# Side-chain swaps in a nanobody against a polyisoprenoid-binding protein

The target is a polyisoprenoid-binding protein from Actinomadura, or possibly one domain of it. The site is a surface formed mostly by β-strands, with a short loop alongside. All structures and binding effects described here are computational predictions, not laboratory measurements.

Target sequence: MTTLTGLSELAGDYTLDAGRSRLGFVARHTVGGKVRGRFSEVEGTARLDAGDPAASRVRLTLRAESLDTGNAQRDGLVCGMLLKSGDHPVLTFVSTEVRILNESAFRITGGLTVRGTTKPLTMDFQVTGTDPGGVVTAVGRTAVLSTGWGVKTVMTRPFISAKVELEIEVTAVRLP

Starting nanobody: EVQLVESGGGLVQAGGSLRLSCVASGITLSNNFLAWYRQPPGNERDWVATIWGGSLYYADSVKGRFTVSRDNAKNTLYLQMNSLEPEDTATYYCWDVSSDIWGQGTLVTVSS

Structure prediction before any mutation:
Amino acid sequence: MTTLTGLSELAGDYTLDAGRSRLGFVARHTVGGKVRGRFSEVEGTARLDAGDPAASRVRLTLRAESLDTGNAQRDGLVCGMLLKSGDHPVLTFVSTEVRILNESAFRITGGLTVRGTTKPLTMDFQVTGTDPGGVVTAVGRTAVLSTGWGVKTVMTRPFISAKVELEIEVTAVRLP
Amino acid sequence: EVQLVESGGGLVQAGGSLRLSCVASGITLSNNFLAWYRQPPGNERDWVATIWGGSLYYADSVKGRFTVSRDNAKNTLYLQMNSLEPEDTATYYCWDVSSDIWGQGTLVTVSS
Repeated sequence: MTTLTGLSELAGDYTLDAGRSRLGFVARHTVGGKVRGRFSEVEGTARLDAGDPAASRVRLTLRAESLDTGNAQRDGLVCGMLLKSGDHPVLTFVSTEVRILNESAFRITGGLTVRGTTKPLTMDFQVTGTDPGGVVTAVGRTAVLSTGWGVKTVMTRPFISAKVELEIEVTAVRLP
Repeated sequence: EVQLVESGGGLVQAGGSLRLSCVASGITLSNNFLAWYRQPPGNERDWVATIWGGSLYYADSVKGRFTVSRDNAKNTLYLQMNSLEPEDTATYYCWDVSSDIWGQGTLVTVSS
């Protein structure tokens, strides 16, 4: 009997399809209103190890200046003043653990580097699709406190909340 | 003690509708990663739908036909299934990531 056993069938090396992925976030002003944004220039790789899922690796790199909140003036202020893109042009995530939660869900823990500061981040993912060509789609969400990376929440008017919601939609393509 | 109890399954003709419920006790279902899965007879369990922080995600096979929702006051997760097809025949399970608990399932049979 041949059984598709969820994530074990996905072993291999993967690259992120940036055009079919969305690395998004939501930030809120303290007086209401919210800002949705994304990073449009991203690169990512993963190695999924079927024999030892704990040996799996995920790496992601985002260009700070690819930030897009739908407002060019805000994008410039956020990128330059809050993310300090002149000194820190790249945000990175490097996994330290990938854990299987069930046949189509997994948990990634790693270091997220923003503004030169690395803090731990854990995010759960739901696999939303697979195909025989080696394409995998997944979604993930979590929240972080931007002040942990030194982002100054009172440098804007109106002030922004430190809480930032991450909304991740990824398409990964298996490498030959 | 943590429990998830599914209900609302049954026999329905193709084109019909059912609403499944998943009632939690011993935990609060709000805020996190909550999902419906299904296991067709003789097959492996497949993902159906997820509700997460106000966002809704669906497997391609059920998009436009199924709706997941949550009632926090009743600590209940719902799956509204419309336009049912024989291929939707399965035991349906709910799953909560925070407790890593599965319910015992509720059987849905869709006749042609």

Residues are numbered sequentially along each chain, without an antibody numbering scheme. The site includes target L101 to R107, D124 to T128 and V139 to R141. The nanobody meets it with both its framework and its complementarity-determining loops, CDR1 to CDR3. Each variant makes one swap in the running best, initially the starting nanobody, and is compared with it.

## D100N

Q: What happens when D100 in the binder's CDR3 becomes asparagine?

A: D100N is predicted to weaken binding greatly and is dropped. D100 only grazes target L101, and the variant has no reliable placement on the target. The swap removes a negative charge while keeping a similar shape, but so faint a contact does not explain the loss.

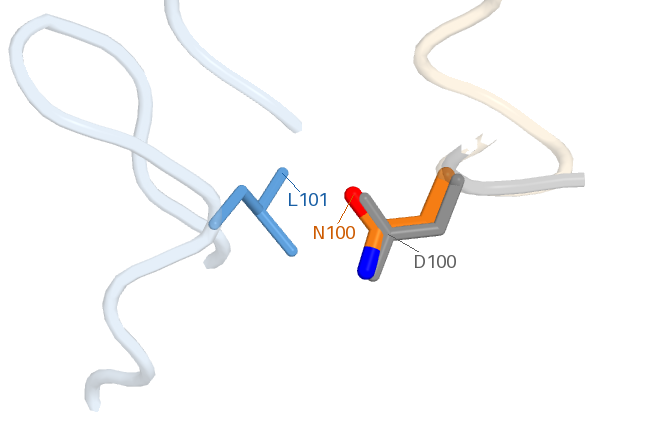
Close-up of D100N near target L101, with the old side chain gray, the new one orange and target residues blue. Each close-up shows one of several predicted models, with close polar atoms joined by dashes; the description keeps to bonds found in a majority of the models.

## Y57I

Q: How does isoleucine fare in place of CDR2's Y57?

A: It is expected to hurt badly, so tyrosine stays. Y57 rests against target V139, whereas the variant finds no convincing pose. Isoleucine is also hydrophobic, which suggests that the ring's reach or flat shape matters.

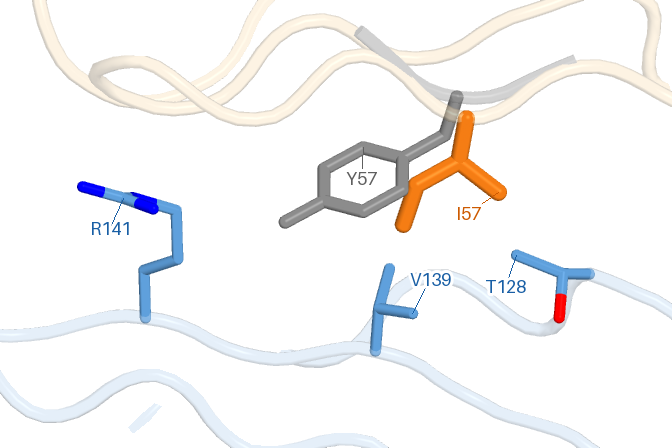
Y57I beside target T128, V139 and R141.

## W52M

Q: What does methionine do at position 52 in CDR2?

A: W52M is predicted to strengthen binding greatly and becomes the running best. W52 lies against target D124, F125, G140 and R141, while M52 keeps only G140 and R141. Binder T50 gains packing against target Q126, and binder W95 loses target A105. A slimmer, flexible side chain may let the neighbouring surfaces settle together better, despite touching fewer residues itself.

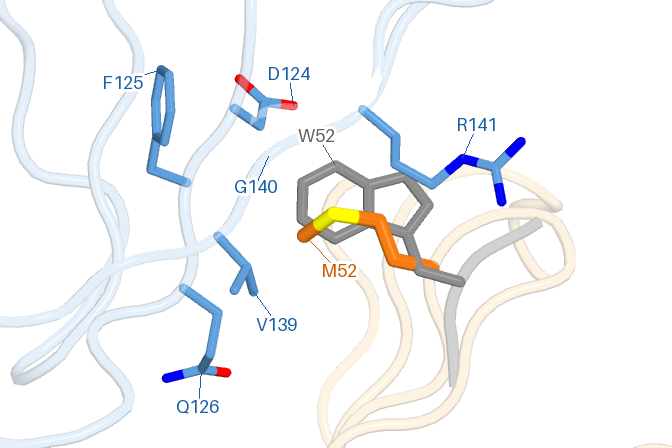
W52M with target D124 to Q126 and V139 to R141.

## F33W

Q: With M52 in place, what follows from turning CDR1's F33 into tryptophan?

A: A large loss of binding is predicted, and the swap is discarded. F33 sits against target A105, D124, F125 and Q126, but W33 retains only D124 and F125. Contacts shift elsewhere too: binder Y37 gains a hydrogen bond to target Q126 but loses packing on target E103. The larger ring probably fits this spot poorly.

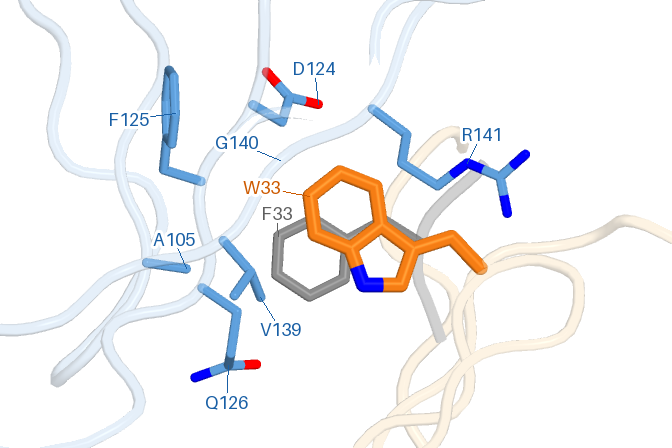
F33W among target A105, D124 to Q126 and V139 to R141.

## G54Q

Q: What is the effect of glutamine at G54 in CDR2?

A: Predicted binding is about the same, and the running best keeps glycine. G54 brushes target R141, and Q54 makes no lasting target contact, although binder M52 picks up target Q126. The added side chain seems to find no partner.

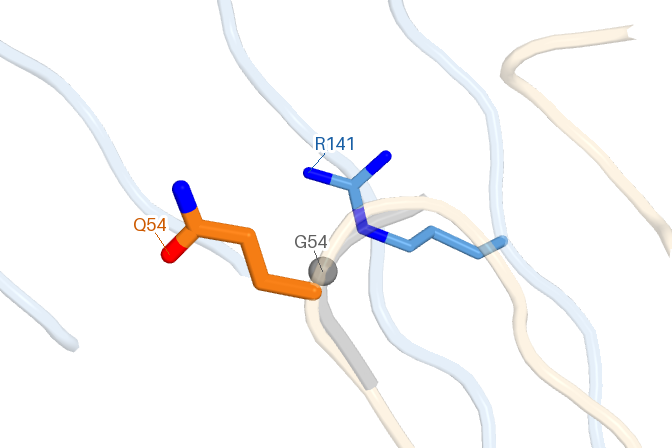
G54Q next to target R141.

## F33H

Q: How does histidine compare with the binder's F33?

A: F33H is expected to hurt severely and is set aside. No dependable pose emerges to replace phenylalanine's packing against target A105 and D124 to Q126. A smaller, more polar ring may cover that surface less well.

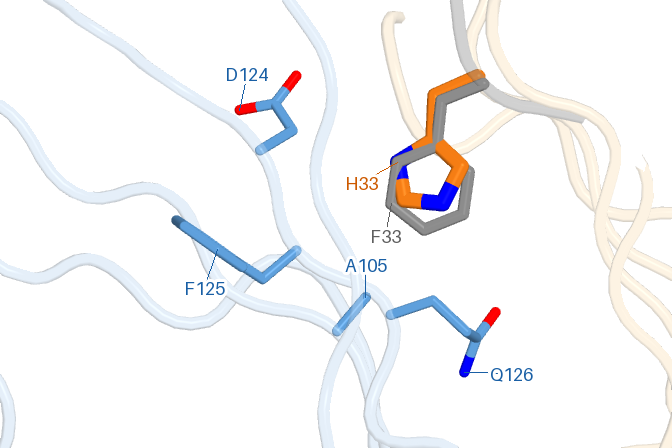
F33H with target A105, D124, F125 and Q126.

## V97Q

Q: What comes of replacing CDR3's V97 with glutamine?

A: Little change in binding is expected, so valine remains. Both side chains only skim target L101, R107 and D124, and the amide forms no hydrogen bond to them. Binder M52 gains packing on target F125, and binder S55 on target R141, with no clear benefit.

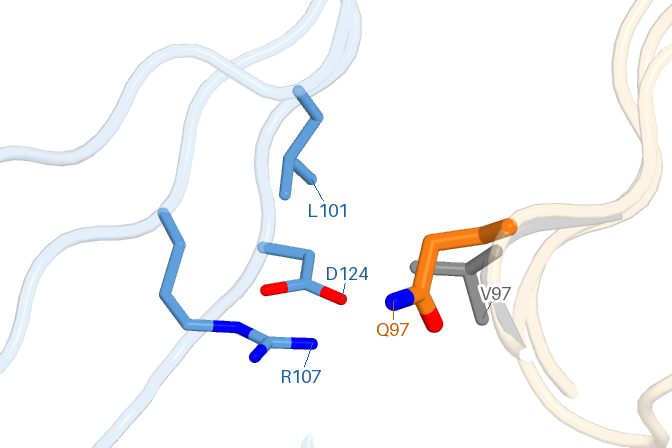
V97Q near target L101, R107 and D124.

## S55F

Q: What happens when S55 in CDR2 becomes phenylalanine?

A: This swap is predicted to weaken binding and is not kept. The serine hydrogen-bonds to target R141, while F55 makes only glancing contact with target R36 and E167. The likely cost is trading a well-placed hydroxyl for a bulky ring with little to rest on.

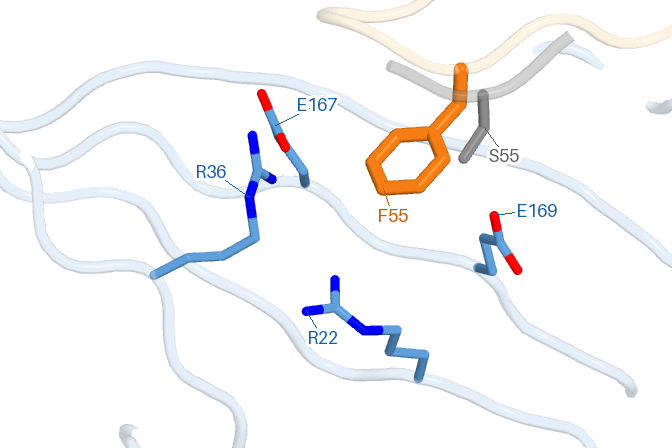
S55F with target R22, R36, E167 and E169.

## F33I

Q: How does the binder fare with isoleucine at position 33?

A: Much weaker binding is predicted, so F33 stays. The variant cannot be placed with confidence. A branched hydrophobic side chain apparently cannot stand in for the flat ring against target A105 and D124 to Q126.

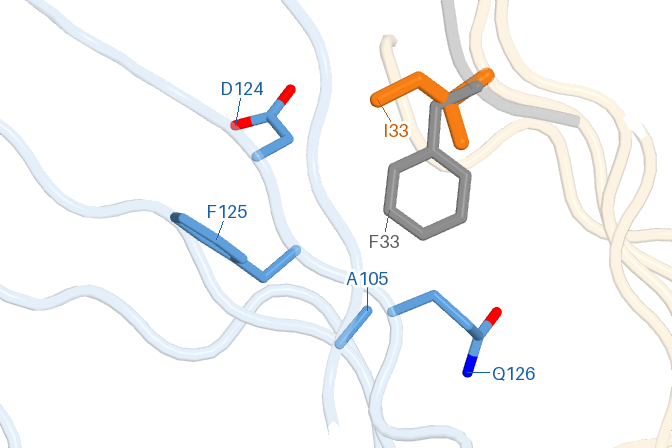
F33I beside target A105, D124, F125 and Q126.

## S55D

Q: What does aspartate do in place of the binder's S55?

A: S55D is expected to hurt considerably and is dropped. Aspartate might seem a natural partner for target R141, but the serine's hydrogen bond is lost and D55 lies near target E167, another negative charge. Binder Y37 also loses packing on target E103, while binder W95 regains target A105. Repulsion plausibly adds to the cost of the missing hydrogen bond.

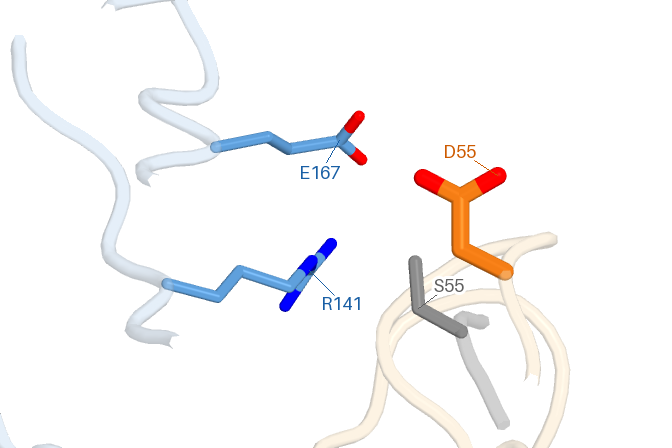
S55D with target R141 and E167.

## F33D

Q: What is the effect of aspartate at binder position 33?

A: The swap is predicted to weaken binding sharply and is left behind. The variant has no trustworthy pose. It likely suffers both from losing the ring's packing and from bringing a negative charge toward target D124.

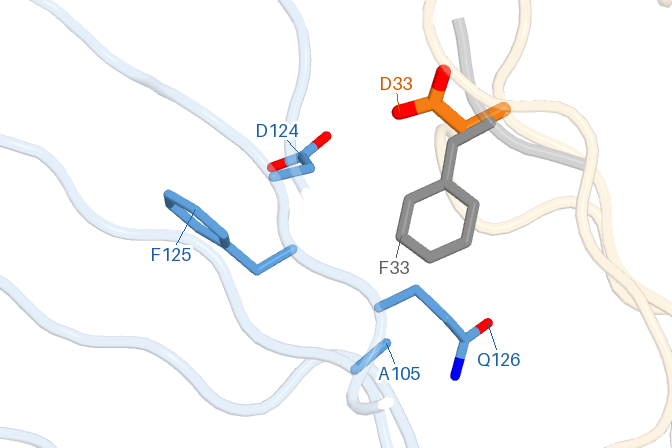
F33D near target A105, D124, F125 and Q126.

## M52K

Q: How does lysine compare with the binder's M52?

A: Lysine is expected to hurt, and methionine is retained. M52 lies against target G140 and R141, but the variant docks differently, with K52 hydrogen-bonding to the backbone of target L67 and forming a salt bridge with target D75. A positive charge may be unwelcome beside R141, so flexibility alone seems insufficient here.

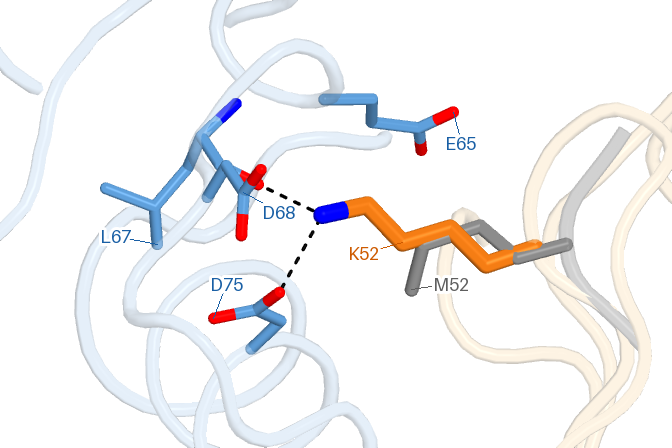
M52K with target E65, L67, D68 and D75.

## F33Y

Q: What follows from changing the binder's F33 to tyrosine?

A: Binding is predicted to weaken greatly, and the running best is unchanged. Only a hydroxyl is added, yet no credible pose results. The spot against target A105 and D124 to Q126 may have neither room nor a partner for it.

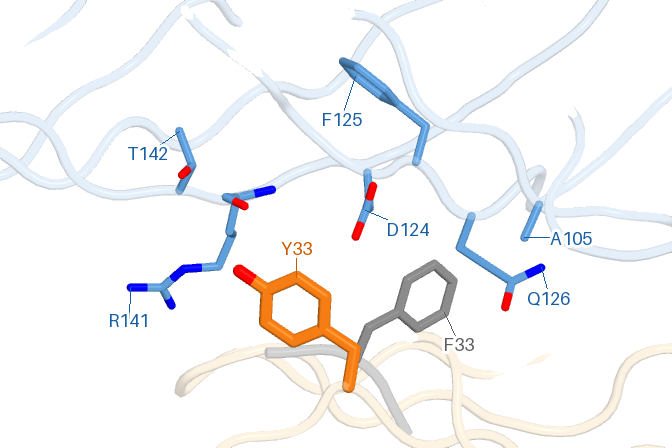
F33Y among target A105, D124 to Q126, R141 and T142.

## W95T

Q: What happens when W95 in CDR3 becomes threonine?

A: W95T is predicted to strengthen binding and joins M52 in the running best. W95 leans on target L101 and N102, whereas T95 has no persistent target contact. The gains come further along the loop: binder V97 now packs against target L101, and binder S98 forms a backbone hydrogen bond to target R107 and another hydrogen bond to target D124. Removing the large ring probably lets CDR3 move closer.

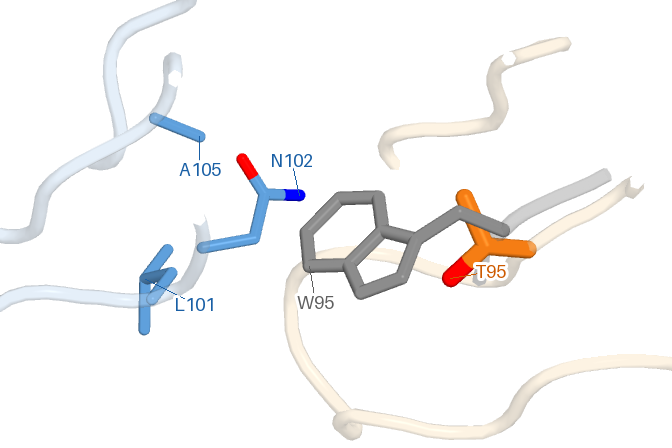
W95T beside target L101, N102 and A105.

## Y57D

Q: How does aspartate fare in place of the binder's Y57?

A: It is expected to hurt heavily and is not carried forward. Tyrosine's contact with target V139 gives way to an uncertain pose. As with isoleucine, the missing ring is a likely cause, and a charged side chain is a poor match for valine.

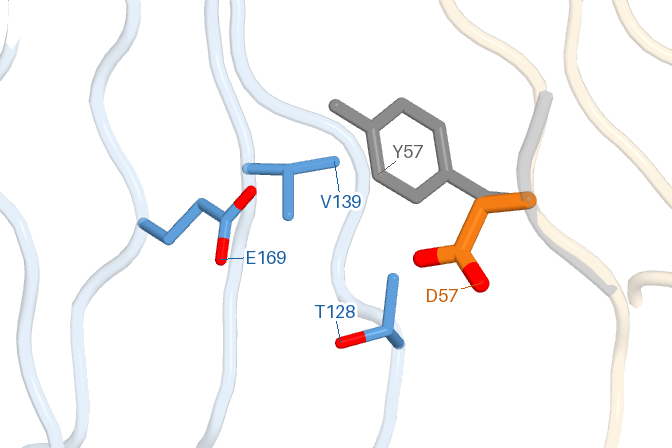
Y57D with target T128, V139 and E169.

## The resulting design

The best design overall carries W52M and W95T. It has a confidently modelled interface and is predicted to bind much more strongly than the starting nanobody.

Final sequence: EVQLVESGGGLVQAGGSLRLSCVASGITLSNNFLAWYRQPPGNERDWVATIMGGSLYYADSVKGRFTVSRDNAKNTLYLQMNSLEPEDTATYYCTDVSSDIWGQGTLVTVSS

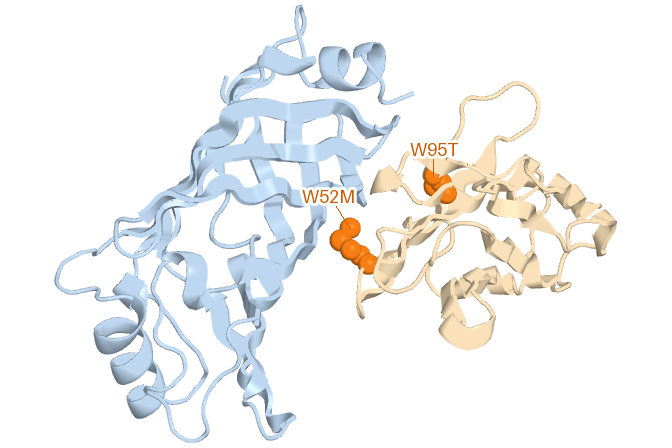
The whole final complex, with the target pale blue, the binder pale orange and the side chains changed by W52M and W95T as orange spheres.

## What this target wants from a binder

The predictions favor phenylalanine at binder position 33, against target A105 and D124 to Q126; every larger, smaller or more polar replacement tried is expected to hurt badly. Along target V139 to R141, they favor flexible, uncharged methionine at 52, serine's small hydroxyl at 55 and tyrosine's ring at 57. In CDR3, they favor threonine at 95, which appears to let V97 and S98 reach the target, and aspartate at 100, for reasons the contacts leave unclear.

The modelled interface also rests on residues that no swap tests. Binder Y37 hydrogen-bonds to target N102 and S104, binder R45 forms a salt bridge with target E103, and binder W47 and T50 hydrogen-bond to target Q126.

Glutamine at 54 or 97 brings no predicted gain. The predictions argue against tryptophan at 52 or 95, a positive charge at 52, a bulky ring at 55, and a negative charge at 33, 55 or 57.